# Substitutions in a Nanobody Against a DNA Repair Protein

The target is a DNA repair protein from Alphaproteobacteria, and the sequence shown may be one domain of it.

Target sequence: MLTQIRSLPREPVMTQEQRTSAMIAYLRSVVLAPPATHERGHAIFVDANSAWLGDTPFGLGSMSALSGRMRALLGEALRHDAVGIILAHSHPSGQCRPSACDIAATRRLSEVARALDIALIDHLIFTAKAVYSMRAGGLL

Starting nanobody sequence: QVQLQESGGGLVQPGGSLRLSCAASGTDFHVITMGWYRQAPGKERELVASITIWGGTNYAESVEGRFTISRDNVKNTLYLQMNSLKPEDTAMYYCRDIIFDSWGQGTQVTVSS

Backbone model:
């Protein structure tokens, strides 16, 4: 599995589709890792070409603790010189639709990140059998 | 579980056009990375085109410029517009949800003079 996405001089360069598919598969594997009894969240940092810069565990949590979590996440993004963030988390319940809190917290993060010229590219919600994209759903 | 159903295949003359559709159904969800694959008799299944939810596309060299992949997120439907068809394009065409490795049953495209 790809733990670091990069090209080497003597290997074929991955297409943008291949890089995207690998990052999404990685996010799915991390947030659905056993035990599947808890929500898990994760973030990937990318550059302007959607190339992998790094990743970190990340959960939105309650709205009351959100500013501290955003500060830590965006600090890490800035250390990587990231221009984009991809978020994912799991719903152990099996319902991949975001909660109202997920939506409000994600939008708040998107607003703050944008002020730093960092795009929240998407927030993906995984279950064992399905995924929901907040950008495709019109919620970002 | 995503259920995938292809349609739009058929018999066409060389130089003709067909539009394939793949309807994804199930509970409230999105398909993130989708692709069209084809398998000609005696050959391995090969990727024809893929598209991500974020708009990135990829095409096999043999179809680039002739085929166009697209998606409708409201209908959860994937399309393949096939123009300037050649006998070499004759194959069973499958749509695939790449993330969950789900396949449709396929639709036959036959290009013959």
């Amino acid at each position: 599995m790809l733990t670091q996405i990069r090209s080497l001089p003597r290997e074929p360069v991955m297409t943008q589709e291949q890089r995207t598919s690998a990052m999404i598969a990685y996010l799915r594997s991390v947030v659905l890792a056993p035990p599947a009894t808890h929500e898990r969240g994760h973030a990937i940092f990318v550059d302007a070409n959607s190339a992998w810069l790094g990743d970190t565990p990340f959960g939105l949590g309650s709205m009351s603790a959100l500013s501290g979590r955003m500060r830590a996440l965006l600090g890490e993004a800035l250390r990587h010189d990231a221009v984009g963030i991809i978020l994912a988390h799991s719903h152990p319940s099996g319902q991949c639709r975001p909660s109202a809190c997920d939506i409000a917290a994600t939008r708040r993060l998107s607003e703050v990140a944008r002020a730093l010229d960092i795009a929240l590219i998407d927030h993906l919600i995984f279950t064992a059998k399905a995924v929901y994209s907040m950008r495709a759903g019109g919620l970002l | 579980q995503v259920q995938l159903q292809e349609s739009g295949g058929g018999l066409v003359q060389p130089g003709g056009s067909l539009r394939l559709s793949c309807a994804a159904s199930g509970t409230d969800f999105h398909v993130i990375t989708m692709g069209w694959y084809r398998q000609a008799p005696g050959k391995e299944r090969e990727l024809v085109a893929s598209i991500t939810i974020w708009g990135g596309t990829n095409y096999a060299e043999s179809v680039e410029g002739r085929f166009t992949i697209s998606r409708d997120n409201v209908k959860n439907t994937l399309y393949l517009q096939m123009n300037s068809l050649k006998p070499e394009d004759t194959a069973m065409y499958y749509c695939r949800d790449i993330i969950f490795d789900s396949w449709g049953q396929g639709t036959q495209v036959t290009v013959s003079s």

Every structure and every verdict on binding below is computed; none comes from an experiment.

## 1. Ile32 and Thr33

In CDR1 of the binder, valine goes in place of Ile32 and leucine in place of Thr33. How does this pair change binding to the target?

Result: it boosts predicted binding by a large margin, and both substitutions carry forward. The starting design has no reliable modelled placement on the target. Now Val32 sits against the target's Val131 and Leu33 against its Ser21. Leucine offers more greasy surface than threonine, which may help, but the trial does not separate the two changes.

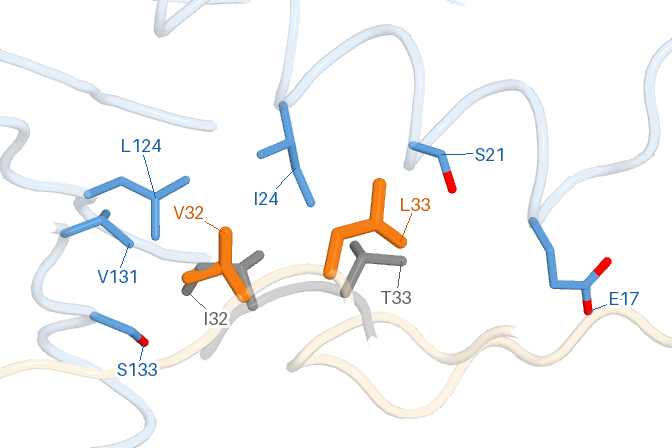
Valine in place of Ile32 and leucine in place of Thr33, with the old side chains in gray, the new ones in orange and target residues including Ser21, Ile24 and Val131 in blue. In every panel, a dashed line is a polar contact in that particular model; the discussion ignores those that don't recur across predictions.

## 2. Ile53 and Ile99

Aspartate replaces Ile53 in CDR2, and phenylalanine replaces Ile99 in CDR3. Would the binder bind better or worse?

Result: much worse, by prediction, so the parent stays. In the parent, Ile53 touches the target's Ala136, while Ile99 rests on Ile24, Ala25 and Arg28. With the pair in place, the model loses its firm placement. A charged aspartate probably suits the spot beside Ala136 poorly; the part played by Phe99 remains open.

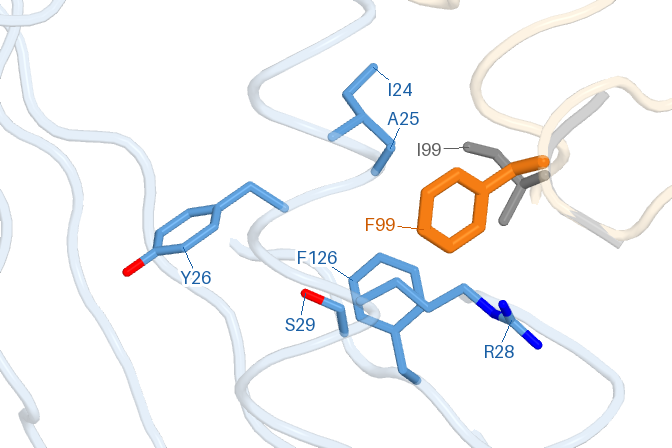
Phenylalanine in place of Ile99, laid onto the earlier design's pose, near the target's Ile24, Ala25 and Arg28.

## 3. His30 and Phe100

Take arginine in place of His30 in CDR1, together with glutamine in place of Phe100 in CDR3. Stronger binder, weaker binder, or no change?

Result: weaker binder, predicted to be so by a wide margin; the parent is kept. His30 shares a backbone-to-backbone hydrogen bond with the target's Val131, its side chain bonds to the backbone of Ser133, and it lies against Tyr132, Ser133 and Ala136. Phe100 covers Arg28 and the stretch from Ala128 to Val131. None of this is dependably modelled in the variant. Glutamine lacks the aromatic ring, a plausible part of the loss.

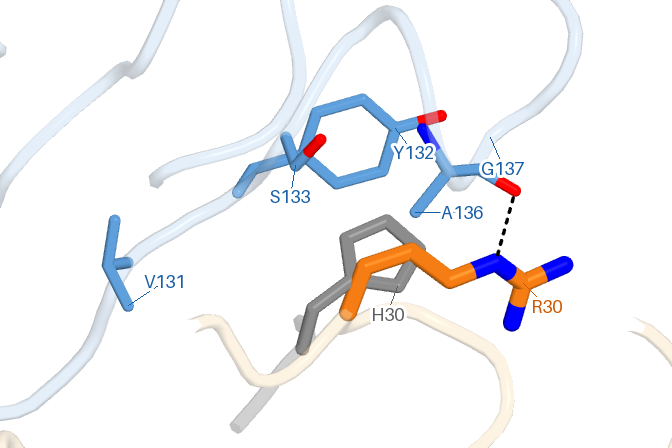
Arginine in place of His30, with the target's Val131, Tyr132, Ser133 and Ala136.

## 4. Asp28 and Phe100

Serine now replaces Asp28 in CDR1, and leucine replaces Phe100. Should we expect binding to stay intact, or to change?

Result: it changes for the worse, and the predicted drop is large. The parent remains. Asp28 forms a salt bridge with the target's Arg97, and Phe100 spreads over Arg28 and residues 128 to 131. The variant has no trustworthy placement. Serine carries no charge to pair with Arg97, which may account for some of the damage.

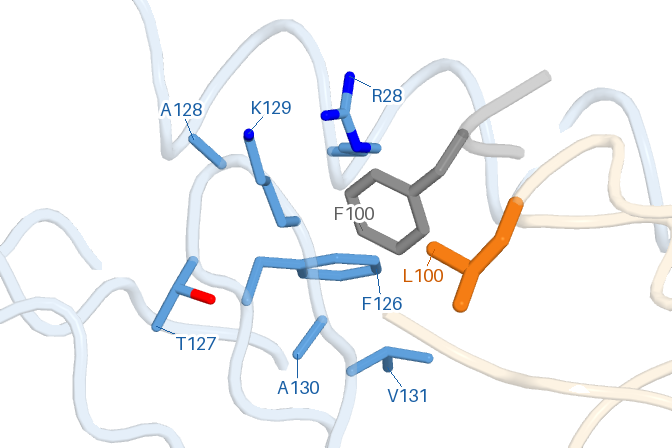
Leucine in place of Phe100, near the target's Arg28, Lys129, Ala130 and Val131.

## 5. Trp54 and Phe100

What does asparagine in place of Trp54, in CDR2, do to binding when leucine also replaces Phe100?

Result: the pair erodes predicted binding severely, and neither substitution is kept. Trp54 reaches the target's Thr20, Ile24, Ile86 and Asp122, with a hydrogen bond to Asp122. Once both residues change, the modelled interface is no longer dependable. Asparagine is far smaller than tryptophan and probably cannot cover the same surface.

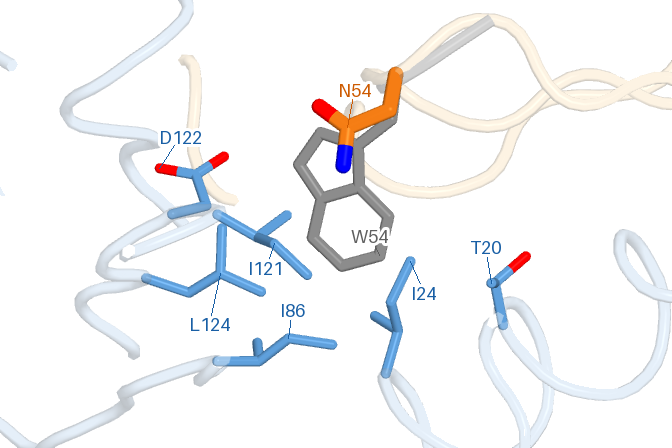
Asparagine in place of Trp54, laid onto the earlier design's pose, near the target's Thr20, Ile24, Ile86 and Asp122.

## 6. Thr52 and Trp54

Two CDR2 residues change: serine in place of Thr52 and methionine in place of Trp54. Better or worse?

Result: much worse, according to the prediction, and the parent holds its place. Thr52 touches the target's Ile24, close to where Trp54 makes its broader set of contacts and its bond to Asp122. The variant's placement is unreliable. Methionine is greasy but cannot form tryptophan's side-chain hydrogen bond, one likely cost.

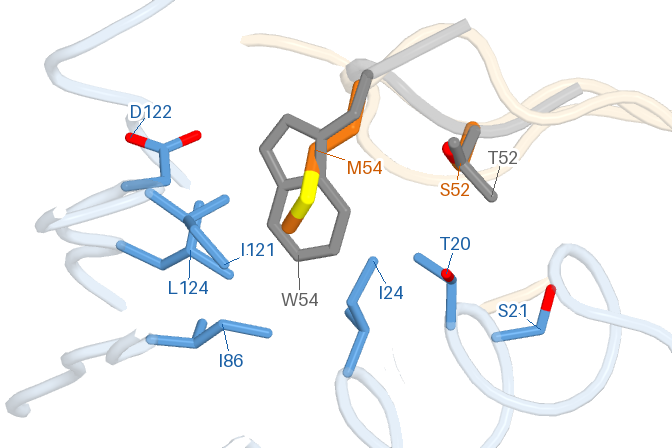
Methionine in place of Trp54 and serine in place of Thr52, with the target's Thr20, Ile24, Ile86 and Asp122.

## 7. Asp28 and Leu33

Methionine replaces Asp28, and phenylalanine replaces Leu33, both in CDR1. Into which bin does this pair go: stronger, weaker, or no change?

Result: weaker binder, as predicted, so the parent stays. This time the pose survives. Met28 still touches the target's Arg97, but the salt bridge is gone. Phe33 keeps Ser21 and adds Glu17. Elsewhere, Phe29 gains Cys96 and Asn58 gains Glu17, while Ile99 loses Ala25 and Phe100 loses Ala128. The lost charge pairing is a reasonable suspect, though Phe33 is not cleared.

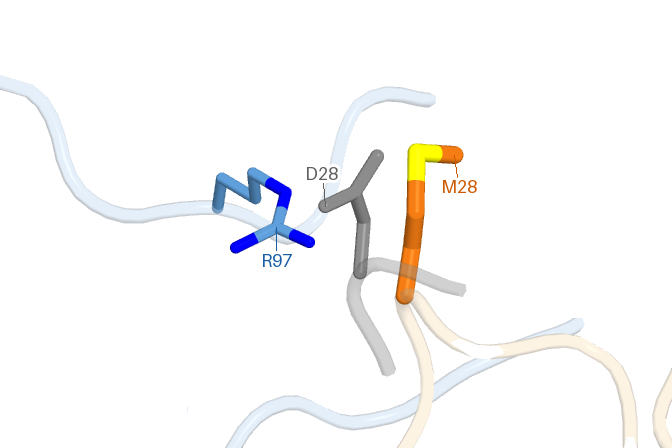
Methionine in place of Asp28, beside the target's Arg97.

## 8. Val32 and Ile53

Isoleucine goes in place of Val32, and tyrosine in place of Ile53. Does binding stay intact, or change?

Result: it changes for the worse, with a large predicted loss, and the parent continues. Val32 touches the target's Val131 and Ile53 touches Ala136; neither replacement can be placed with confidence. Tyrosine is much bulkier than isoleucine and may fit badly near Ala136, but the trial cannot assign blame.

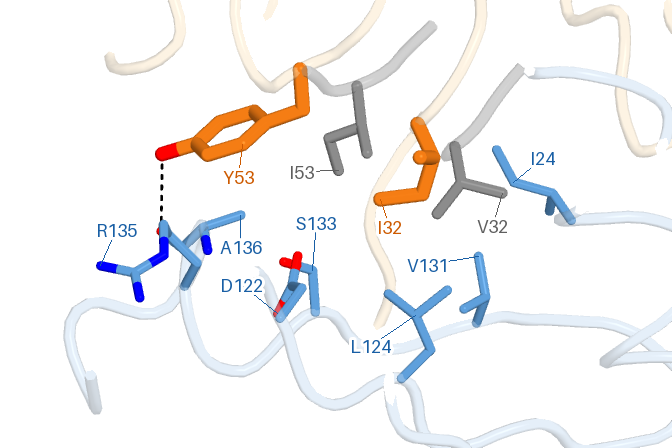
Isoleucine in place of Val32 and tyrosine in place of Ile53, with the target's Ile24, Val131 and Ala136.

## 9. Ile99 and Phe100

In CDR3, lysine replaces Ile99 and valine replaces Phe100. How does binding respond?

Result: predicted binding is badly eroded, and the parent is retained. Ile99 sits on the target's Ile24, Ala25 and Arg28, and Phe100 also touches Arg28. The variant yields no firm pose. Lysine brings a positive charge toward the positively charged Arg28, a probable source of repulsion.

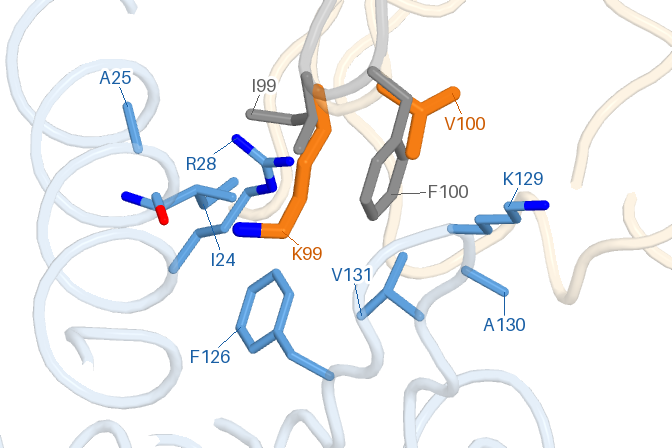
Valine in place of Phe100 and lysine in place of Ile99, laid onto the earlier design's pose, near the target's Ile24, Arg28 and Ala130.

## 10. His30 and Ile53

Suppose tyrosine stands in place of both His30 and Ile53. Does the binder do better or worse?

Result: worse, apparently, and by a large predicted margin; the parent is unchanged. In the parent, both residues touch the target's Ala136, and His30 also bonds to Val131 and Ser133. None of these contacts is reliably recovered. Two bulkier side chains may crowd this area, though their effects cannot be told apart.

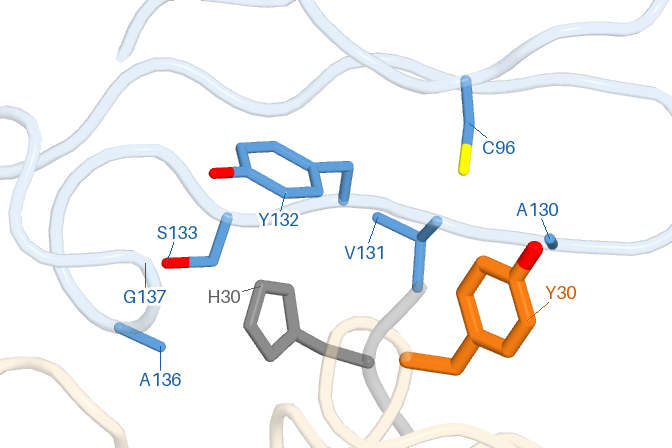
Tyrosine in place of His30, with the target's Val131, Tyr132, Ser133 and Ala136.

## 11. Asp28 and His30

Serine replaces Asp28, and phenylalanine replaces His30. Stronger, weaker, or no change?

Result: weaker binder, with a large predicted drop, so the parent stays. At stake are the salt bridge from Asp28 to the target's Arg97 and the side-chain bond from His30 to the backbone of Ser133. The model gives the variant no secure placement. Neither new side chain can replace the polar interaction it removes, a likely handicap.

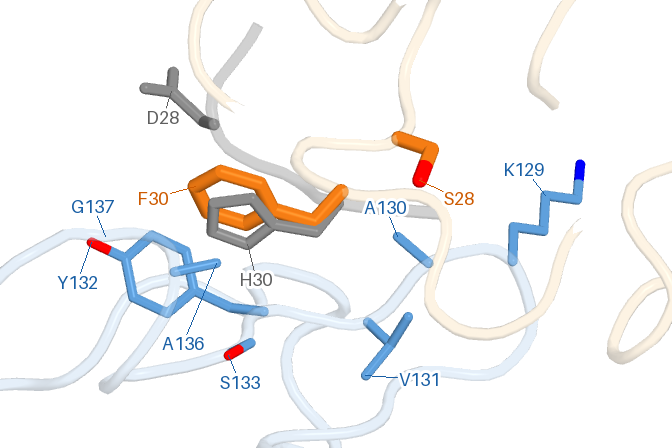
Phenylalanine in place of His30 and serine in place of Asp28, with the target's Val131, Tyr132, Ser133 and Ala136.

## 12. Val32 and Phe100

Proline takes the place of Val32, while leucine takes the place of Phe100. Should binding hold, or shift?

Result: it shifts sharply for the worse in the prediction, and the parent remains. Here the contacts can be read. Pro32 keeps the target's Val131 and adds Ile24. Leu100 keeps only Arg28, losing residues 128 to 131, and Ile99 loses Arg28. The smaller, non-aromatic leucine probably covers too little surface.

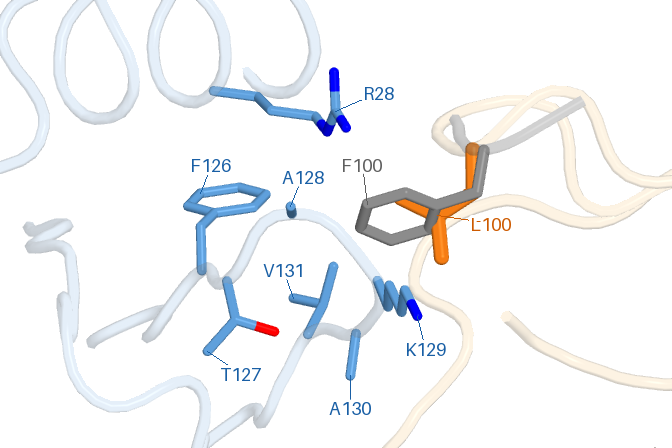
Leucine in place of Phe100, near the target's Arg28, Ala128, Lys129, Ala130 and Val131.

## 13. Asp28 and Thr52

What happens to binding with threonine in place of Asp28 and lysine in place of Thr52?

Result: predicted binding falls steeply, and the parent is kept. Asp28 loses its charge, and with it the means to form a salt bridge with the target's Arg97. Thr52 had touched Ile24, a greasy neighbor that probably offers little to a charged lysine. The variant's pose is too uncertain to say more.

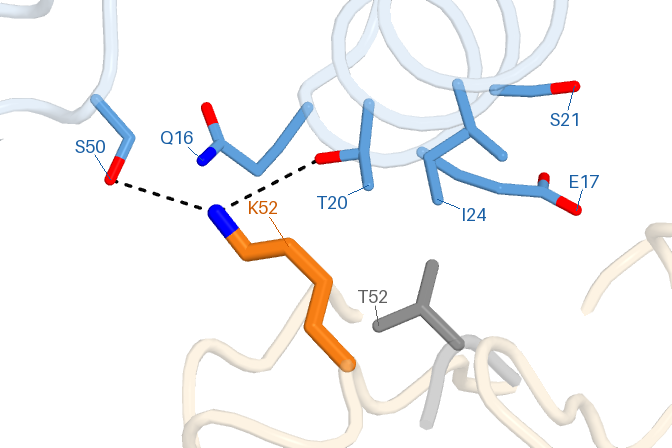
Lysine in place of Thr52, with the target's Gln16, Glu17, Thr20 and Ile24.

## 14. Val32 and Asn58

Isoleucine replaces Val32 again, this time with aspartate in place of Asn58 in CDR2. Better or worse?

Result: better, by prediction, and both substitutions carry forward. Ile32 keeps the target's Val131 and adds Ile24. Asn58 had only grazed Gln18; Asp58 lies against Thr15 and Gln16, and its side chain bonds to the backbone of Gln16 and Glu17. Leu33 and Ser50 gain Glu17. Trp54 gains Met23 but loses Thr20 and Ile24, and Ile99 loses Ala25. The new polar bonds at Asp58 probably help, though the gain belongs to the pair.

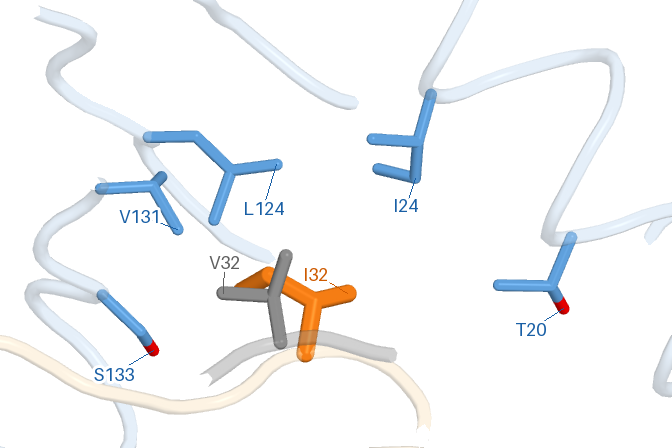
Isoleucine in place of Val32, near the target's Ile24, Leu124 and Val131.

## 15. Ile53 and Phe100

Leucine goes in place of Ile53 and tyrosine in place of Phe100. Which bin: stronger, weaker, or no change?

Result: weaker binder, as predicted, so the new parent stays. Leu53 keeps the target's Ala136 and adds Ser133. Tyr100 keeps Arg28, Lys129 and Ala130, adds Val131, and gains hydrogen bonds to Arg28 and to the backbone of Thr127 and Ala130. The contact picture looks richer, so it does not explain the decline.

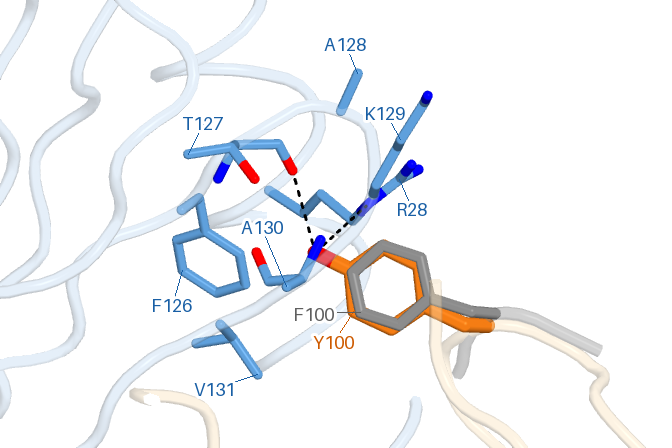
Tyrosine in place of Phe100, with the target's Arg28, Thr127, Lys129, Ala130 and Val131.

## 16. Phe29 and Leu33

In CDR1, serine replaces Phe29 and isoleucine replaces Leu33. Is binding left intact, or does it change?

Result: it changes for the better in the prediction, and both substitutions carry forward. Phe29 only brushes the target, at Cys96, Ala130, Val131 and Tyr132; Ser29 still grazes all but Tyr132. Ile33 keeps Glu17 and Ser21 and adds Thr20. That extra contact may contribute, but the credit stays shared.

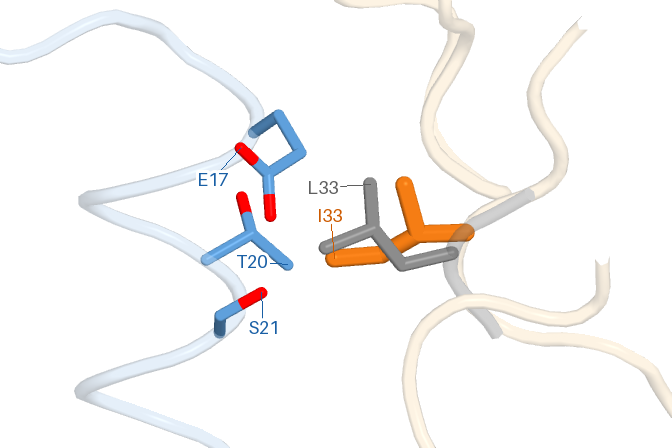
Isoleucine in place of Leu33, with the target's Glu17, Thr20 and Ser21.

## 17. Asp28 and His30

The pair from trial 11 returns on the current parent: serine in place of Asp28, phenylalanine in place of His30. How does it change binding?

Result: it erodes predicted binding, and the parent stands. Ser28 still touches the target's Arg97 but has no salt bridge. Phe30 keeps the backbone bond to Val131 and the contacts with Tyr132, Ser133 and Ala136, and adds Gly137, yet loses the side-chain bond to Ser133. Ser29 gains Ala130; Trp54 loses Leu124. The missing polar interactions probably outweigh the added contacts.

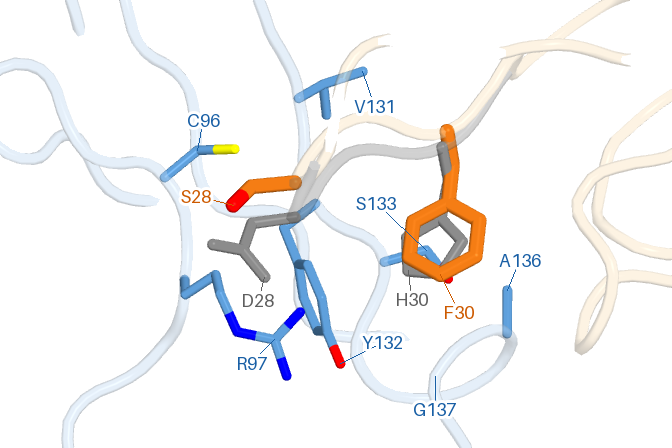
Phenylalanine in place of His30 and serine in place of Asp28, with the target's Arg97, Val131, Ser133 and Gly137.

## What this target wants from a binder

The best design overall is the parent that emerges from trial 16, predicted to bind far better than the start.

Final nanobody sequence: QVQLQESGGGLVQPGGSLRLSCAASGTDSHVIIMGWYRQAPGKERELVASITIWGGTDYAESVEGRFTISRDNVKNTLYLQMNSLKPEDTAMYYCRDIIFDSWGQGTQVTVSS

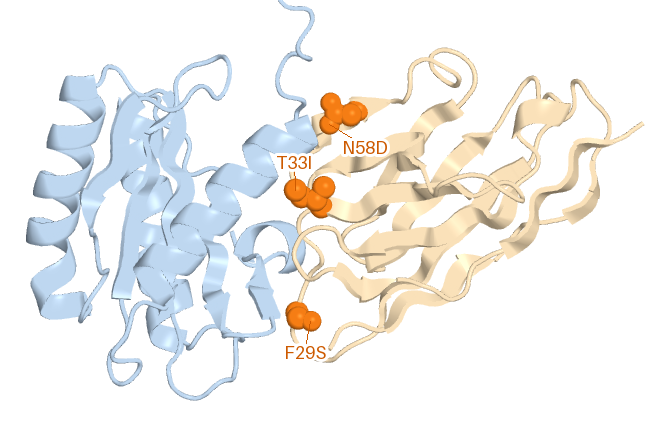
The whole final complex, with the target in pale blue, the binder in pale orange and the side chains that differ from the start as orange spheres.

Every trial changes two residues, so these lessons describe what the predictions favor, not proven single effects.

In CDR1, they favor a negative charge at Asp28, facing the target's Arg97; serine, threonine and methionine all appear in losing pairs. They favor His30, which bonds to Val131 and Ser133; arginine, tyrosine and phenylalanine all lose in company. Position 32 accepts valine or isoleucine, so the first gain need not depend on valine. At position 33, leucine and then isoleucine appear in winning pairs, near Glu17 and Ser21. Position 29 seems able to give up its aromatic ring.

In CDR2, keep the broad, hydrogen-bonding Trp54 over Ile86 and Asp122, with Thr52 and Ile53 beside it. Avoid aspartate or tyrosine at 53; even leucine sits in a losing pair. Asp58, bonding to the backbone of Gln16 and Glu17, belongs to a winning pair.

In CDR3, favor greasy Ile99 against the target's Ile24, and avoid lysine there. Keep Phe100 across Arg28, Lys129, Ala130 and Val131: leucine loses in three different pairings, and glutamine, valine and tyrosine lose too. Tyrosine's loss is a useful caution, because more modelled contacts do not guarantee a better prediction.